# An antibody Fv against a DUF35 protein, one variant at a time

The starting design is an antibody Fv that rests loops from both chains on a DUF35 domain-containing protein from Pseudomonadota. All structures and binding outcomes here are computer predictions, not measurements.

Target: MSSVQTEIPLDPNSRPHWEAATRGVLLVQRCTDCGTHRFPAAWQCAHCHGRNAEWVALSGLGRIESFCTFHKAYWPSVRDQLPYTVVQVMLDEGVRYMSSMAGNPGPQMQIGLRVRAWFDPVSPTLTLIRFAPADAPAPRS

Starting design: VH: EVQLQQSGTVLARPGASVKMSCEASGYTFTYGRLHWVKQRPGQGLEWIGAITVRKGFKSYIQKFKGKAKLTAVTSTTSVYMELSSLTNEDSAVYYCTLWDGLEGAAYWGQGTLVTVSA VL: EIVLTQSPVTLSVTPGDSVSLSCRASRDVTNIVHWFQQTSHESPRLLIKYAKTLVSGIPSRFSGSGSGTDFTLSINSVETEDFGMYFCQQGYKMPLTFGGGTKLEIK

Here is the predicted structure of the unmutated complex.
Amino acid sequence: MSSVQTEIPLDPNSRPHWEAATRGVLLVQRCTDCGTHRFPAAWQCAHCHGRNAEWVALSGLGRIESFCTFHKAYWPSVRDQLPYTVVQVMLDEGVRYMSSMAGNPGPQMQIGLRVRAWFDPVSPTLTLIRFAPADAPAPRS
Amino acid sequence: EVQLQQSGTVLARPGASVKMSCEASGYTFTYGRLHWVKQRPGQGLEWIGAITVRKGFKSYIQKFKGKAKLTAVTSTTSVYMELSSLTNEDSAVYYCTLWDGLEGAAYWGQGTLVTVSA
Amino acid sequence: EIVLTQSPVTLSVTPGDSVSLSCRASRDVTNIVHWFQQTSHESPRLLIKYAKTLVSGIPSRFSGSGSGTDFTLSINSVETEDFGMYFCQQGYKMPLTFGGGTKLEIK
């Protein structure tokens, strides 16, 4: 068993996001005053400064905005998955999400690649949201 | 394209155990969770628990802790549920279901009928 | 655990009628409510996900609305194949729970 990344910040305000991820749901805040979606959670909307938000499930679809492929393991948990690719995904709902590709995307890897979320349970209590090409079969471990 | 095939009808005596299976085709369970749901005749649906197929992480509703045991074969797409110490209250149809909330797909097996009688 | 209360328990209608089925959660579940149909001893079938999103392959006469605690499934112009049981289900918090169901039956 690899060392699990339990160092993801335990932001109390984003707890609903992380709990929903264990159920395969990408849950973020949506400002009820202007409709802007956001993650991480914040007590005030950066767009309109409203203080009212609701939690909503997103489609999990998006496009790669930027990426970087790493050939060295900076954490023991990624050693068997080299090379690994860190991505910035623009979700369809207008939220940027930083994560990694689930598995090796191969030659498809490019800016603008259509992706969908995959929910990787890394411990009994933590699930990471990773991405793979939207039209590909489920990624291999 | 995704299909869940469950094992067949079980007739059992009180106090016995039963092990039923759920096999998936058309889906890779790298990140999937498989859920089990109980439905007594003419009644609603009751969630039992879930298992992550690849990692074997399990959760159960308190009522079924110690009653149900979920296992998975990580090299295949097969999941098993064992019910122990059977009583008449365990007579029901048991469904396995695969929920992929992003695709909006909720795939259900055909159900396994368990009948417990003396 | 989160309780889902469905009403009415039974709804008797004639094909062609339009109907609405209610699901009320005991606490805020955001938009994480799904609607299932179960006909004639078959497995449940997903109709609506995340309160409002119609699942691919489901007829457009089905629609969903609501957020928070109050949710509605609407069927515009009921067809004979629509008779059966309808369940709501919350996916917001474990344990996952289902409503008690609404039976849609022919008048």

Numbering runs sequentially along each chain. The heavy chain covers the target's Arg116–Pro124 stretch and its tail around Pro139. The light chain meets the target's helical Arg23 and a largely nonpolar patch of Val25, Leu27, Trp55 and Ala57. Each variant is made from, and compared with, the baseline: the best design so far.

## The tail and the helix

What happens with tryptophan in place of heavy-chain Thr30, tyrosine in place of heavy-chain Asp100 and valine in place of light-chain Met94? On the target, the threonine hydrogen-bonds to Pro139's backbone, the aspartate pairs with Arg116, and the methionine lies against Arg23. Predicted affinity is far lower. No reliable pose emerges, though losing the salt bridge may contribute.

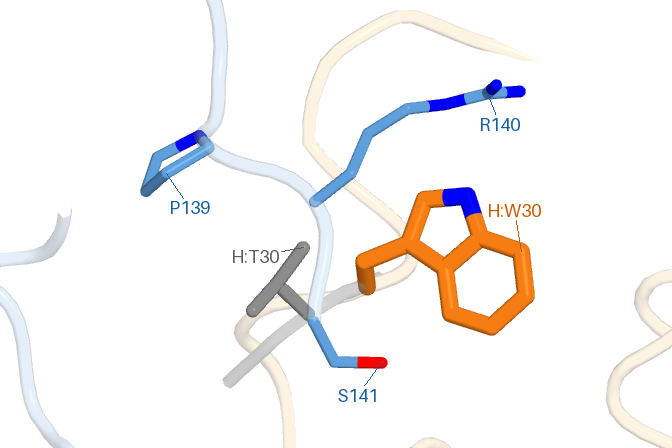
Tryptophan in place of heavy-chain Thr30 near target Pro139–Ser141, with the old side chain gray, the new one orange and the target blue. Only one of the repeated predictions is pictured each time, with dashes for its possible hydrogen bonds; the description keeps to bonds found in a majority of the models.

What about tyrosine in place of light-chain Met94, which touches target Arg23 from CDR-L3? This is a predicted gain and becomes the baseline. Tyrosine keeps the contact, while heavy-chain Thr28 eases away from target Ala138. An aromatic ring may suit arginine's flat, charged end better than methionine does.

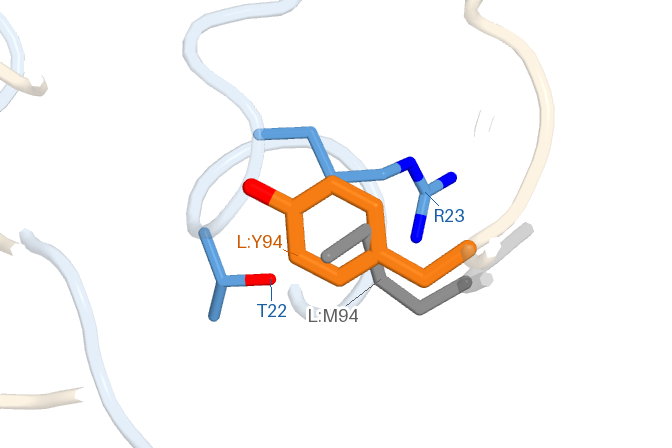
Tyrosine in place of light-chain Met94, beside target Thr22 and Arg23.

How does the design fare with tyrosine in place of heavy-chain Thr28 and isoleucine in place of light-chain Thr30? The first threonine grazes the target's tail, and the second leans on target Trp55. The predicted loss is large. Both substitutions add bulk, but without a dependable pose neither can be singled out.

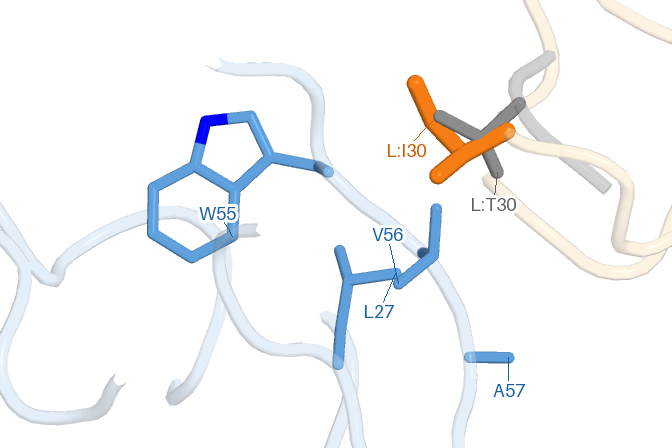
Isoleucine in place of light-chain Thr30, overlaid on the earlier pose near target Leu27 and Trp55.

## The strands around target Arg116 and Trp55

What does tryptophan do in place of heavy-chain Leu102, the CDR-H3 residue nestled against target Gly60, Arg116, Ala117 and Phe119? Predicted affinity is lower. Tryptophan makes a backbone hydrogen bond to target Arg116 and reaches Trp118, Ala132, Ala138 and Pro139. However, heavy-chain Asp100 loses its salt bridge, and CDR-H1 gives up some packing. In this setting, accommodating the ring seems to cost more than it returns.

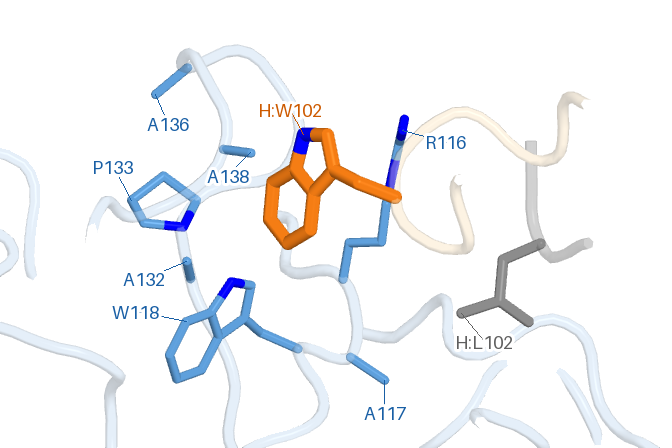
Tryptophan in place of heavy-chain Leu102 near target Arg116, Trp118 and Ala132, with the old binder overlaid on the new pose.

And serine in place of light-chain Thr30, the neighbor of target Trp55? Predicted affinity is essentially unchanged, so threonine stays. Serine trades the packing for a hydrogen bond to that tryptophan's backbone, plausibly an even exchange.

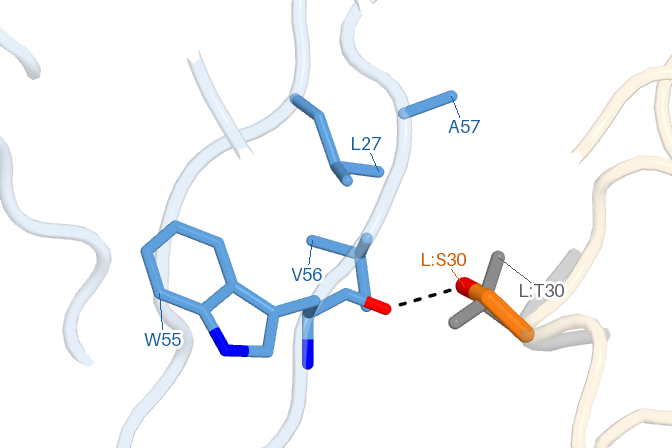
Serine in place of light-chain Thr30, beside target Leu27 and Trp55–Ala57.

## The target's Pro121–Pro124 stretch and helix

What follows from leucine in place of heavy-chain Phe57 and aspartate in place of light-chain Tyr92? The phenylalanine, in CDR-H2, lies along target Pro121–Pro124, and the tyrosine's backbone hydrogen-bonds to target Arg23. The result is a predicted loss, with an uncertain pose. Removing aromatic surface at either site could be responsible.

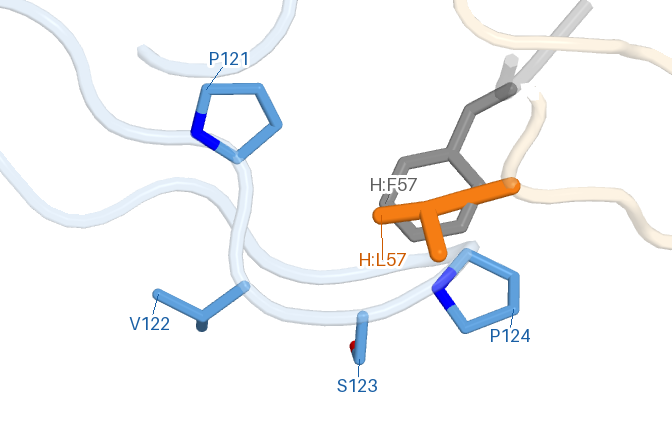
Leucine in place of heavy-chain Phe57, beside target Pro121–Pro124.

Suppose the heavy chain takes isoleucine in place of Phe57, histidine in place of Leu102 and asparagine in place of Glu103? The first two cover the target's Pro121 stretch and Phe119 area, while the glutamate forms a salt bridge with target Arg116. Predicted affinity is much lower. The Fv cannot be placed reliably, perhaps because nonpolar surface and a charge pair are removed together.

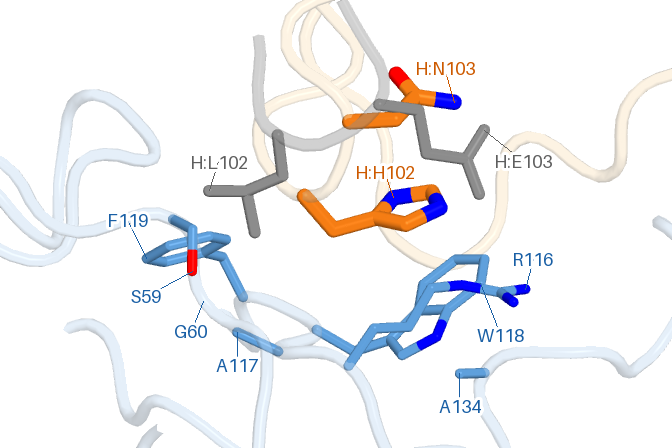
Histidine and asparagine in place of heavy-chain Leu102 and Glu103, near target Gly60, Arg116 and Phe119.

What of asparagine in place of heavy-chain Arg33, histidine in place of light-chain Asn31 and glutamate in place of light-chain Tyr92? All the originals hydrogen-bond to the target: arginine to Thr22 and Thr127, asparagine to Ala57, and tyrosine, through its backbone, to Arg23. A large predicted loss follows, with no clear pose. The new side chains may lack the reach or geometry to preserve those bonds.

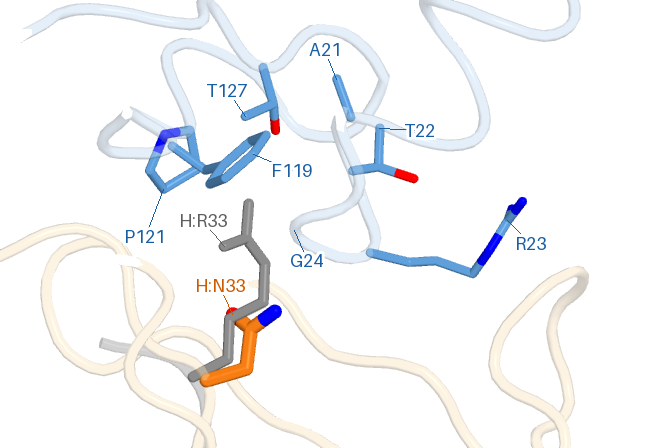
Asparagine in place of heavy-chain Arg33, overlaid on the earlier pose near target Thr22 and Thr127.

How about methionine in place of heavy-chain Phe57, on the target's Pro121 stretch, with aspartate in place of light-chain Gly91, whose backbone bonds to target Arg23? Predicted affinity is far lower, and the pose is unresolved. An acid near arginine sounds attractive, but a side chain here might crowd the backbone contact. The missing phenyl ring could also matter.

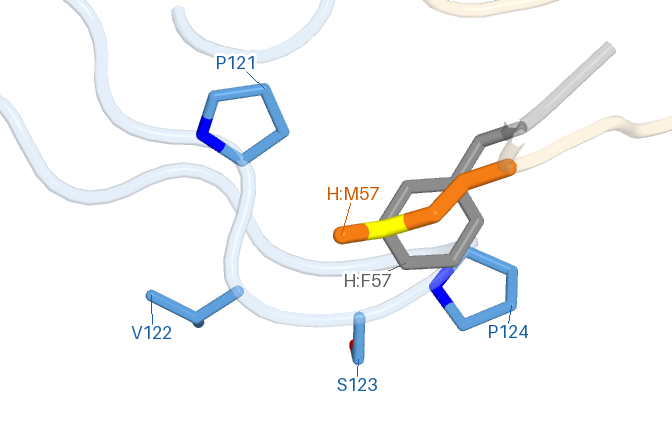
Methionine in place of heavy-chain Phe57, beside target Pro121–Pro124.

## The nonpolar surfaces under both chains

What comes of leucine in place of heavy-chain Tyr27, aspartate in place of heavy-chain Leu102 and phenylalanine in place of light-chain Tyr50? On the target, the originals touch Trp118, the Phe119 area, and Val25 with Ala57, respectively. The predicted loss is large. Burying a charge against nonpolar surface is a plausible cause, though there is no trustworthy pose to check.

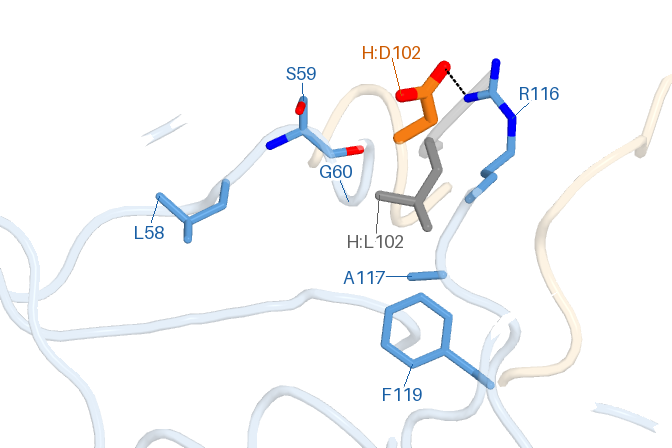
Aspartate in place of heavy-chain Leu102, near target Gly60, Ala117 and Phe119.

What if tryptophan in place of heavy-chain Leu102 comes with isoleucine in place of light-chain Gly91? The leucine sits by target Phe119, and the glycine bonds to target Arg23. Predicted affinity is far lower, with no settled pose. Tryptophan alone cost less, which suggests that a branched side chain fits poorly at the glycine's position.

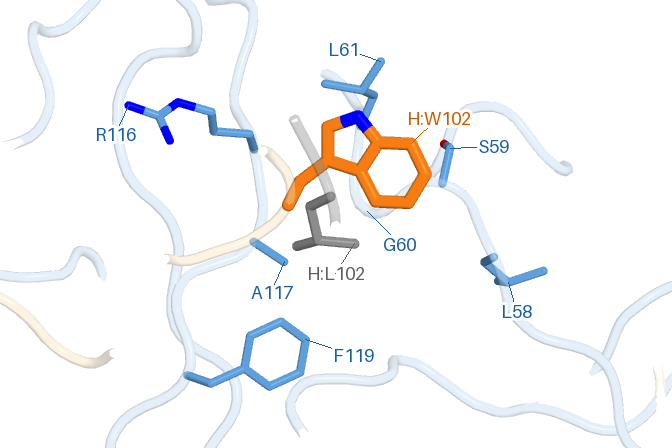
Tryptophan in place of heavy-chain Leu102, near target Gly60, Arg116 and Phe119.

What does tryptophan in place of heavy-chain Phe57, along target Pro121–Pro124, do by itself? It brings a large predicted loss. Aromatic rings often stack well on proline, and with no reliable pose, contacts cannot explain the result.

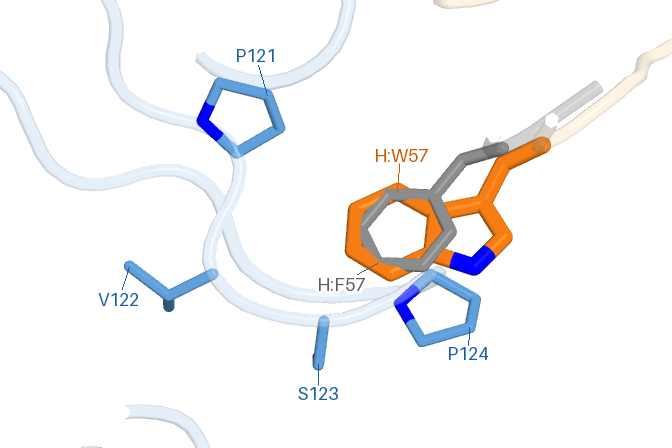
Tryptophan in place of heavy-chain Phe57, beside target Pro121–Pro124.

How does the light chain respond to glutamine in place of Tyr50, lysine in place of Gly91 and proline in place of Tyr94? The first tyrosine covers target Val25 and Ala57, and the other two residues meet target Arg23. Predicted affinity is much lower. The pose is uncertain, but losing two rings and putting a positive charge near arginine could both hurt.

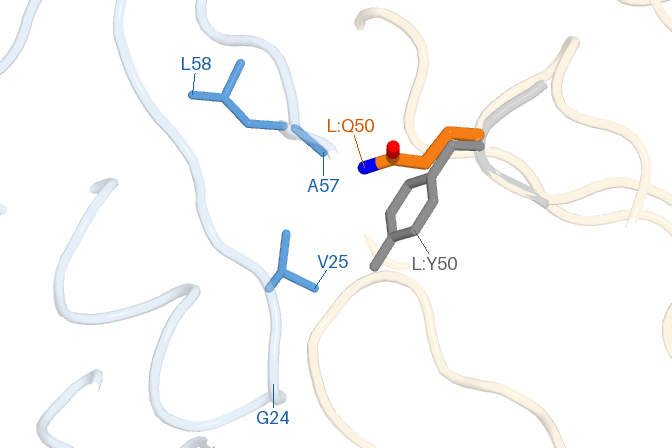
Glutamine in place of light-chain Tyr50, overlaid on the earlier pose near target Val25 and Ala57.

## The heavy-chain loops around target Trp118 and Phe119

What happens with asparagine in place of heavy-chain Tyr31, tryptophan in place of heavy-chain Phe57 and glutamate in place of light-chain Tyr94? On the target, the first tyrosine touches Ala102, Trp118–Asp120 and Pro139, the phenylalanine covers Pro121–Pro124, and the second tyrosine meets Arg23. Predicted affinity is higher, and all three substitutions enter the baseline.

The pose shifts. Asparagine hydrogen-bonds to target Phe119's backbone and touches Pro121, tryptophan covers the same stretch as phenylalanine did, and glutamate only brushes target Glu19 and Arg23. Heavy-chain Lys55 and light-chain Asn31 gain contacts, while heavy-chain Arg33 loses its hydrogen bonds. Since this tryptophan alone was a large predicted loss, its companions probably allow a placement that accommodates it.

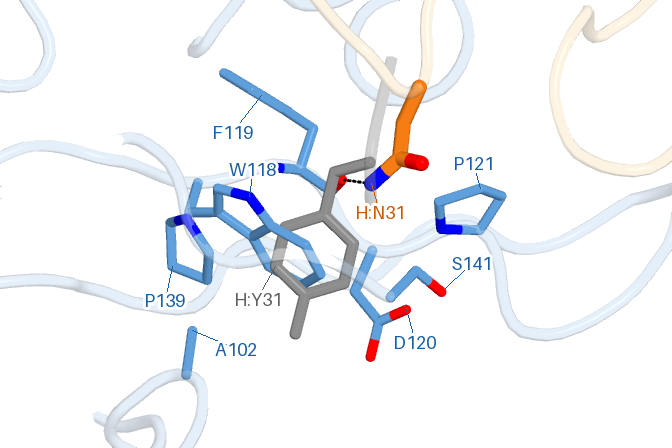
Asparagine in place of heavy-chain Tyr31, near target Trp118, Phe119 and Pro121.

On this baseline, what about tryptophan in place of heavy-chain Leu102 with glutamine in place of heavy-chain Gly104? The leucine now touches only target Phe119, and the glycine has no consistent partner. The pair gives a predicted gain and is carried forward.

The pose moves again. Tryptophan makes a backbone hydrogen bond to target Arg116 and spreads across Arg116–Trp118, Ala132, Ala138 and Pro139. Glutamine and heavy-chain Trp99 both hydrogen-bond to target Gly24's backbone, while the recent contacts of heavy-chain Lys55 and light-chain Asn31 disappear. Tryptophan reached much the same surface when it lowered predicted affinity, so the difference may lie in the glutamine, the altered baseline, or both.

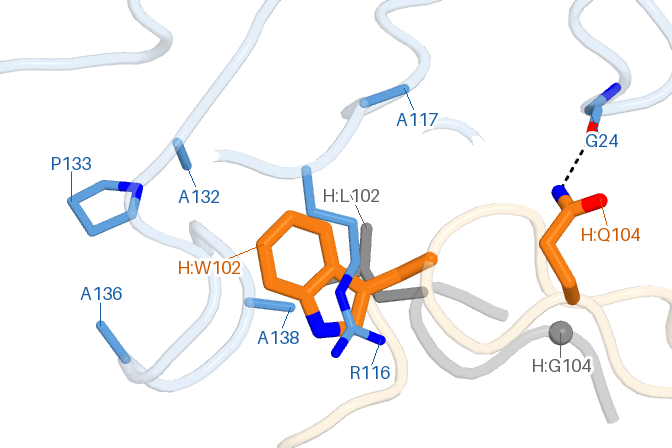
Tryptophan and glutamine in place of heavy-chain Leu102 and Gly104 near target Gly24, Arg116 and Ala132, with the old binder overlaid on the new pose.

## The whole interface

That variant is the best overall, with a confidently modelled interface and far higher predicted affinity than the start. It carries heavy-chain Asn31, Trp57, Trp102 and Gln104, plus light-chain Glu94.

Final design: VH: EVQLQQSGTVLARPGASVKMSCEASGYTFTNGRLHWVKQRPGQGLEWIGAITVRKGWKSYIQKFKGKAKLTAVTSTTSVYMELSSLTNEDSAVYYCTLWDGWEQAAYWGQGTLVTVSA VL: EIVLTQSPVTLSVTPGDSVSLSCRASRDVTNIVHWFQQTSHESPRLLIKYAKTLVSGIPSRFSGSGSGTDFTLSINSVETEDFGMYFCQQGYKEPLTFGGGTKLEIK

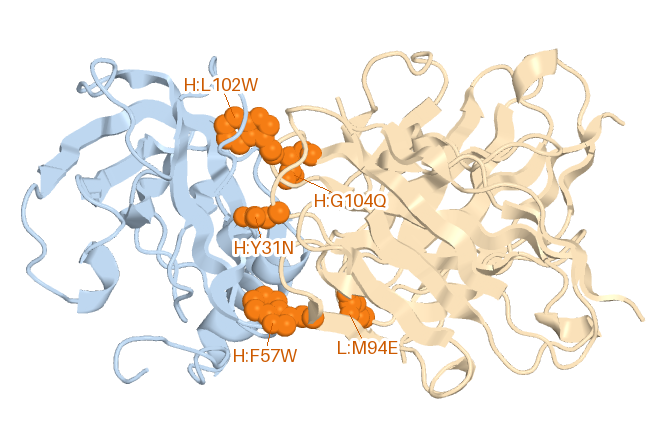
The final complex, with the target pale blue, the binder pale orange and side chains that differ from the start as orange spheres.

In the heavy chain, the predictions favor broad rings supported by polar contacts. Position 57 suits an aromatic over target Pro121–Pro124, and Trp102 links the target's Trp118 strand to its tail. Amides at heavy-chain 31 and 104 reach the target backbone at Phe119 and Gly24, while heavy-chain Glu103 pairs with target Arg116. These preferences depend on context, since each tryptophan was a predicted loss when introduced alone.

In the light chain, the predictions favor keeping Asn31, Ile32 and Tyr50 on the target's Val25, Leu27 and Ala57 patch, with threonine or serine at position 30. Position 94 faces target Arg23 and accepts tyrosine or, in combination, glutamate.

They lean against adding a side chain at light-chain Gly91, removing the ring at heavy-chain 57, or placing aspartate or histidine at heavy-chain 102, although each was tried only alongside other substitutions.